Side-chain swaps in a minibinder against a putative acetyltransferase

The target is a putative acetyltransferase from Rhodobacterales.

Target sequence: MSAPVIALRRADPADAGKLGAMITEAVTARAWKPRLHSGAEDIAHAGLLIDRGWVTVADCDEETRGFIAREGDFIHALFVASRFQRRGLGAALLRDAQARCPRLDLWTFERNLGAQRFYLRHGFVEVDRTRGDNEEGLPDIHYRWQRPGVAASAAHTHAASFQESQT

Starting binder: MDLSKIKGKEDAIVFIHAFRDRYELVLYYKDGNKVFVLGTIKKEELEEFIKELKKEGLKYEIVPPYKQ

Every structure and binding outcome here comes from prediction, with nothing measured.

Here is the call for V63I: predicted binding is down, so the starting design remains the baseline. On the binder's fourth strand, V63 rests against target E41. Isoleucine keeps that contact and reaches target H37, but neighbouring binder P64 stops packing there. The extra methyl may simply displace a useful contact.

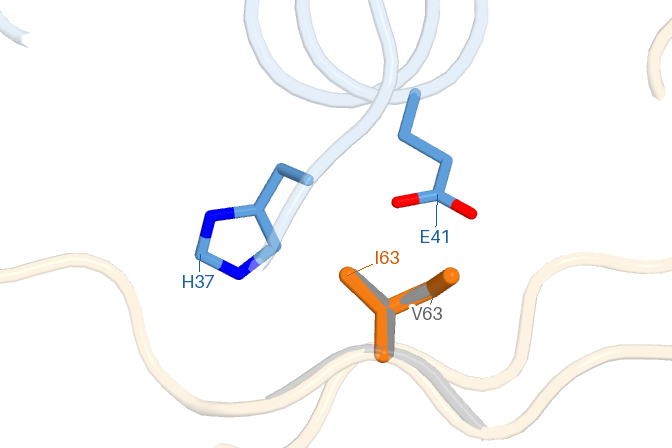
V63I beside target H37 and E41, with the old side chain gray, the new one orange and target residues blue. The close-ups each come from a single predicted structure, whose polar contacts are dashed; only those that persist from model to model count as bonds in the text.

Binding after H17F+F19M+K54E is predicted to be stronger, and this candidate becomes the baseline. On the first strand, F17 covers target A44, H45 and L48 as histidine did, without the hydrogen bond to H45. M19 gives up packing against target L48, W54 and H76, and helix position 54 has no steady contact either way. Phenylalanine may suit the largely nonpolar patch, but the contacts show mainly losses and no swap can be credited alone.

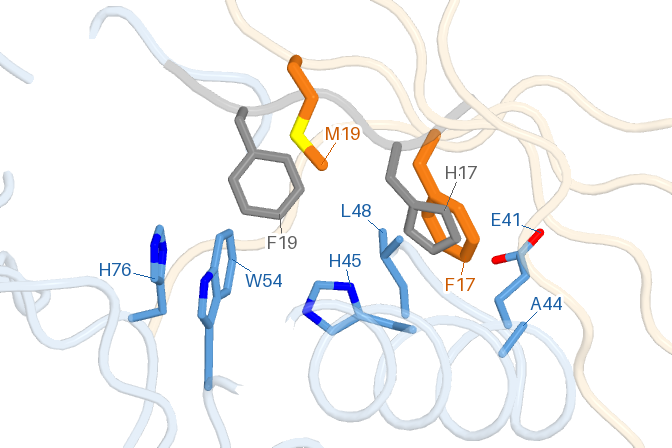
H17F and F19M with target A44, H45, L48, W54 and H76.

Honestly, the F15M+R22E mutant looks like a step backward in the prediction. First-strand M15 meets the same target residues as F15, namely A40, E41 and A44, while second-strand position 22 has no steady partner before or after. A flat ring may fit this helix surface better than a flexible chain, though the charge reversal could also contribute.

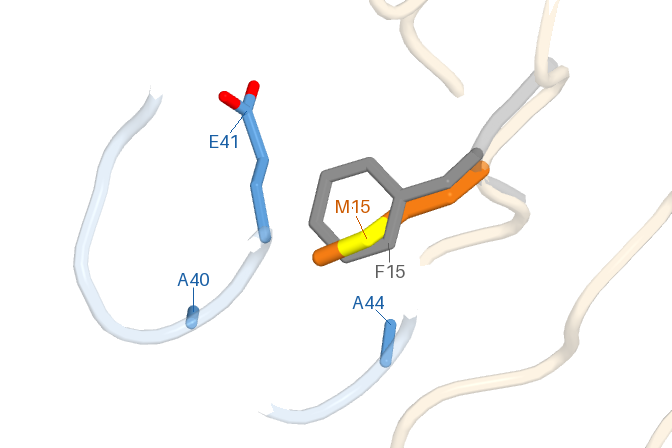
F15M with target A40, E41 and A44.

For Y28R, the call is that computed binding is sharply down. Second-strand Y28 lies against target A40 and I43. Arginine hydrogen-bonds to the A40 backbone and contacts I43 and A44, but binder N33 loses its hold on I43. Presumably the new bond is poor compensation for putting a charge on a nonpolar patch.

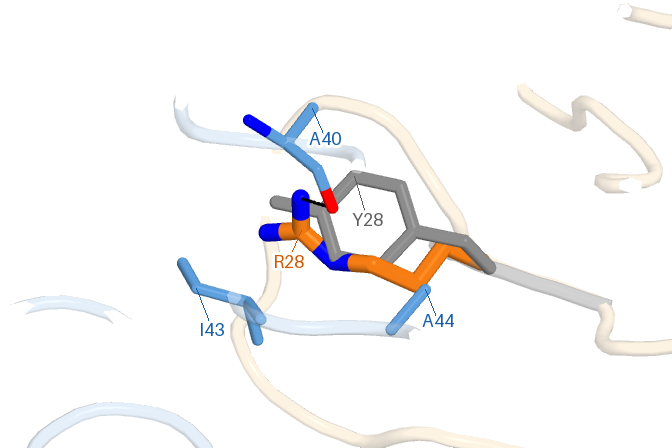
Y28R with target A40, I43 and A44.

Modelled binding after F17K+R20L+E24Y is much weaker. The binder cannot be placed reliably, so only the old contacts offer clues. Lysine puts a charge where F17 covers target A44 and L48, and tyrosine removes the acid that pairs with target R52. Either could hurt, while loop residue R20 has no steady contact to lose.

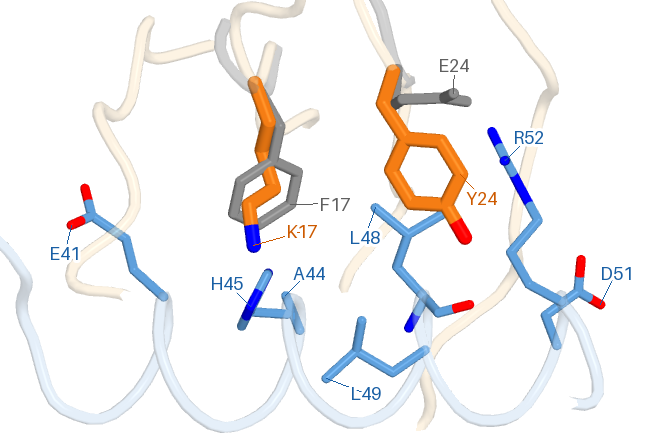
F17K and E24Y, laid onto the baseline pose, with target A44, H45, L48 and R52.

The Y28H+Y66L+K67I mutant looks like a big predicted step backward. H28 only grazes target A44. In the binder's tail, L66 contacts target I23 and H45 but lacks tyrosine's hydrogen bonds to E41 and D42. I67 lies against target W107, T108, F109 and N134, without lysine's salt bridge to D140. Greasy contacts seem not to replace polar ones here, although the three effects cannot be separated.

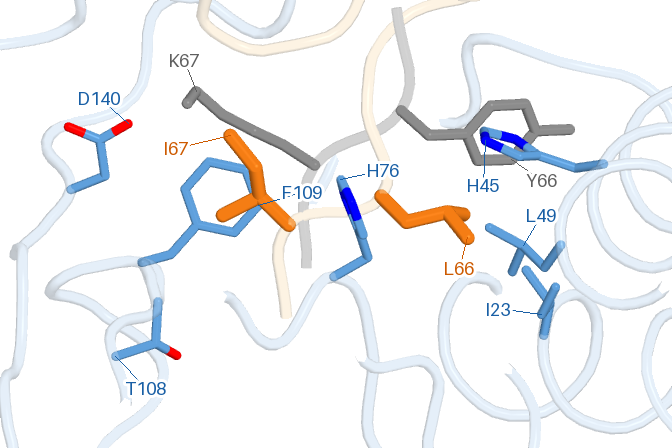
Y66L and K67I with target I23, H45, T108, F109 and D140.

Here is the call for E61A+V63L+P64M: expected binding is far down. A61 removes an acid close to target E41, and L63 still touches E41. M64, however, loses proline's packing against target H37 and E135 and its backbone hydrogen bond to H37, and the binder shifts. My reading is that the rigid proline helps set the path of the tail, though it is not changed alone.

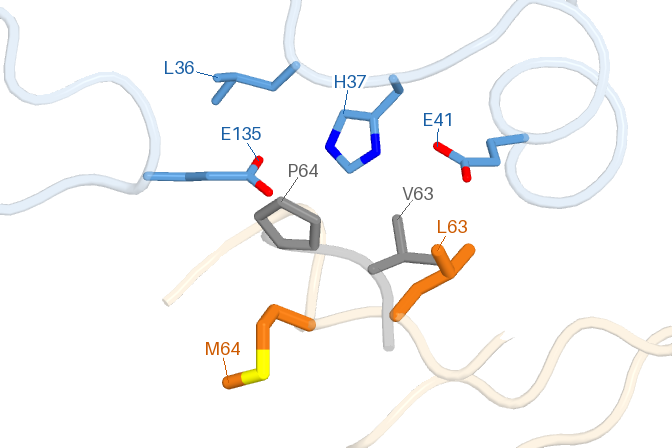
P64M and V63L with target L36, H37, E41 and E135.

Binding after Y66I is predicted to be weaker. Isoleucine finds plenty to lean on in target I23, H37, H45 and A77, but cannot make tyrosine's hydrogen bonds to the D42 side chain and the backbone of E41 and D42. Even a new salt bridge from binder R20 to target D140 does not make up the difference, suggesting that those hydrogen bonds matter.

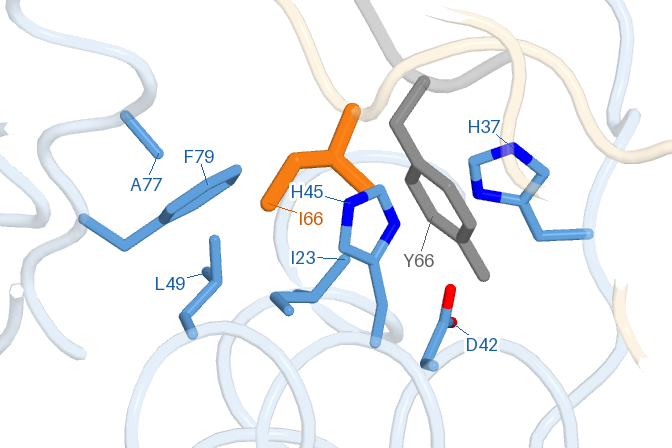
Y66I with target I23, H37, D42, H45 and A77.

Honestly, the modelled F17S+V26L+V37H mutant looks like a step backward. L26 keeps valine's contacts with target A44 and L48, and third-strand H37 keeps target L48 and D51 while adding a hydrogen bond to D51. Little S17 loses all the ring's packing, which makes it the likeliest culprit.

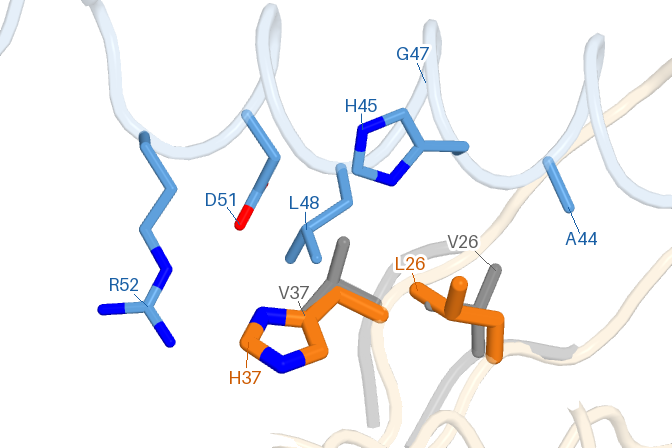
V37H and V26L with target A44, L48 and D51.

The call for F17Y is that predicted binding is about flat, so the baseline keeps F17. Tyrosine still covers target A44 and H45, trading the L48 contact for hydrogen bonds to the backbone of E41 and H45. Either aromatic ring appears to serve.

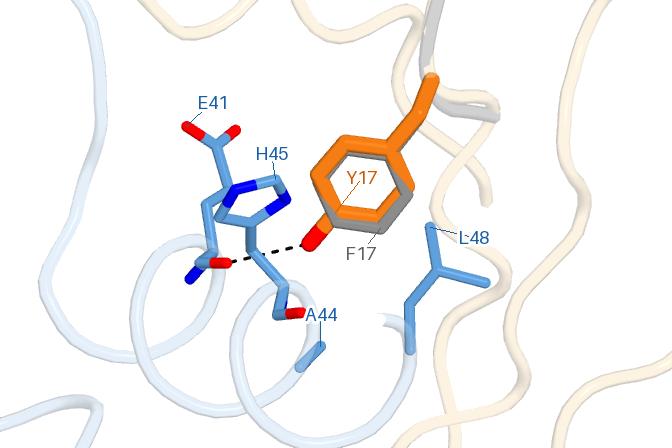
F17Y with target E41, A44, H45 and L48.

Computed binding after R22H+V63F is much weaker, and no trustworthy arrangement of the complex emerges. R22 has no steady partner in the baseline, whereas V63 sits against target E41. Since even isoleucine is unfavourable at 63, crowding by the larger ring is a reasonable guess.

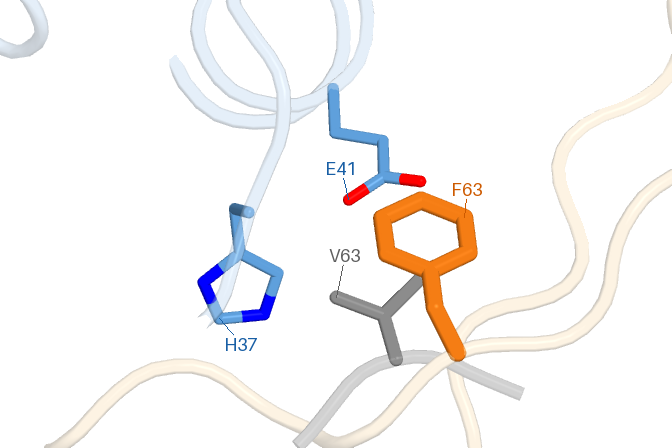
V63F with target H37 and E41.

The F15Q mutant looks like a large step backward in the prediction. Glutamine keeps contact with target E41 but lets go of A40 and A44, and binder P64 no longer packs against target H37. Those alanines offer a low, nonpolar surface that probably suits a broad ring far better than an amide.

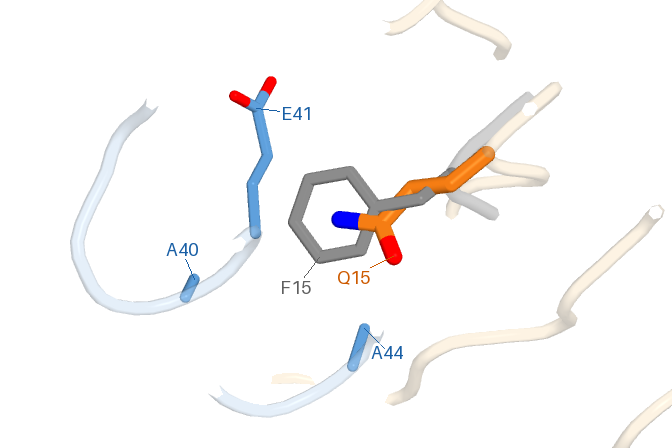
F15Q with target A40, E41 and A44.

Here is the call for V26W: modelled binding is steeply down. In the baseline, this second-strand valine is tucked against target A44 and L48. The candidate has no reliable placement to inspect, but tryptophan is probably too bulky to fit between the binder's sheet and the target helix.

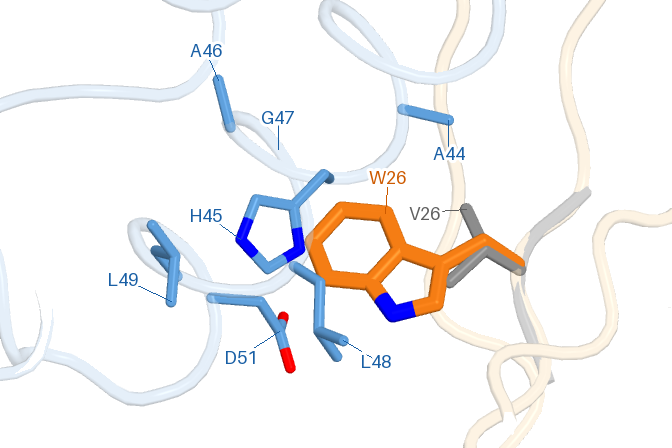
V26W, laid onto the baseline pose, with target A44, H45, G47 and L48.

Binding after F15N+E24D+K67V is expected to be much weaker. D24 preserves both the contact with target L48 and the salt bridge to R52. N15 merely brushes target E41 and A44, and V67 stays against target F109 and N134 but cannot pair with D140. The loss at 15 echoes F15Q, and the missing charge may add to it.

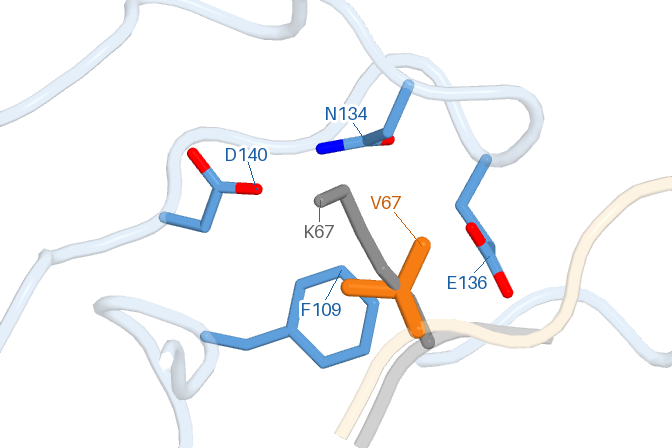
K67V with target F109, N134, E136 and D140.

Honestly, the R20E mutant looks like a predicted improvement, and it becomes the baseline. Neither arginine nor glutamate at this loop position holds a steady contact with the target. A longer-range charge effect is possible, but the contacts do not explain the gain.

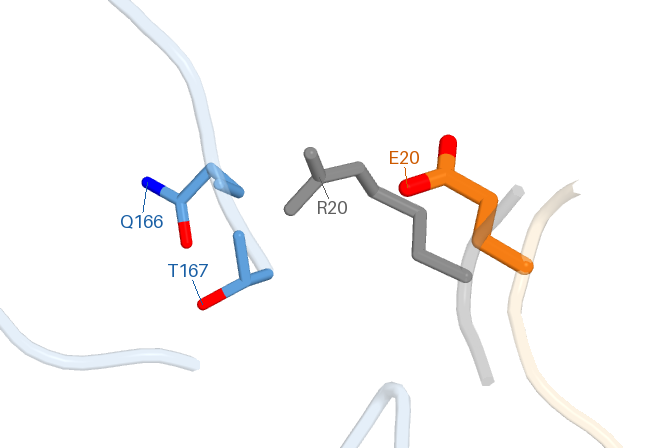
R20E with target Q166 and T167.

For M19F+K67R, the call is that predicted binding is up, and both swaps are kept. Where M19 only skims target R52, the restored phenylalanine lies against target L48 and H76. R67 keeps target N134, adds F109 and exchanges lysine's salt bridge to D140 for bridges to E135 and E136. Its broad guanidinium group plausibly suits that acidic loop, though either swap could carry the gain.

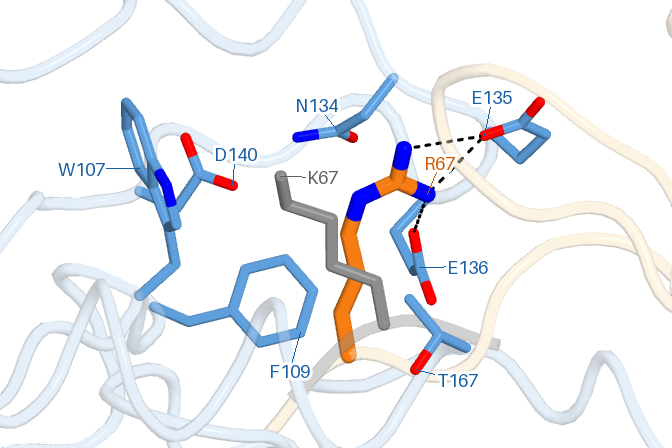
K67R with target F109, N134, E135, E136 and D140.

That candidate is the best overall. It differs from the start by H17F+R20E+K54E+K67R, has a confidently modelled interface and is predicted to bind far better.

Final binder: MDLSKIKGKEDAIVFIFAFEDRYELVLYYKDGNKVFVLGTIKKEELEEFIKELEKEGLKYEIVPPYRQ

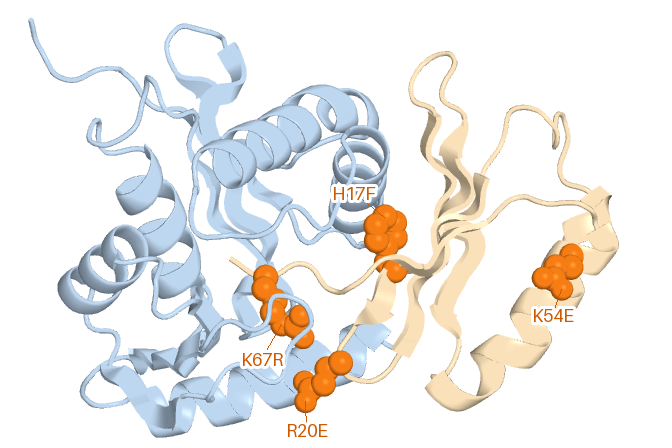
The final complex, with the target pale blue, the binder pale orange and side chains that differ from the start as orange spheres.

The predictions favor a binder that lays a largely nonpolar sheet across the target helix from A40 to R52. That means aromatic rings at binder positions 15, 17 and 28, probably also 19, and compact valines at 26 and 63. At the edge, the best design keeps an acid at binder position 24 opposite target R52. Glutamate is preferred to arginine at binder position 20, for reasons that remain unclear.

In the binder's tail, the favored set is proline at 64 against target H37, tyrosine at 66 bonding to target E41 and D42, and a positive side chain at 67 facing target E135, E136 or D140. The evidence for 64 and 67 comes only from combined swaps. The predictions argue against replacing the sheet's rings with small, amide or charged side chains, putting tryptophan at 26 or extra bulk at 63, and trading the tail's hydrogen bonds and salt bridges for hydrophobic contact alone.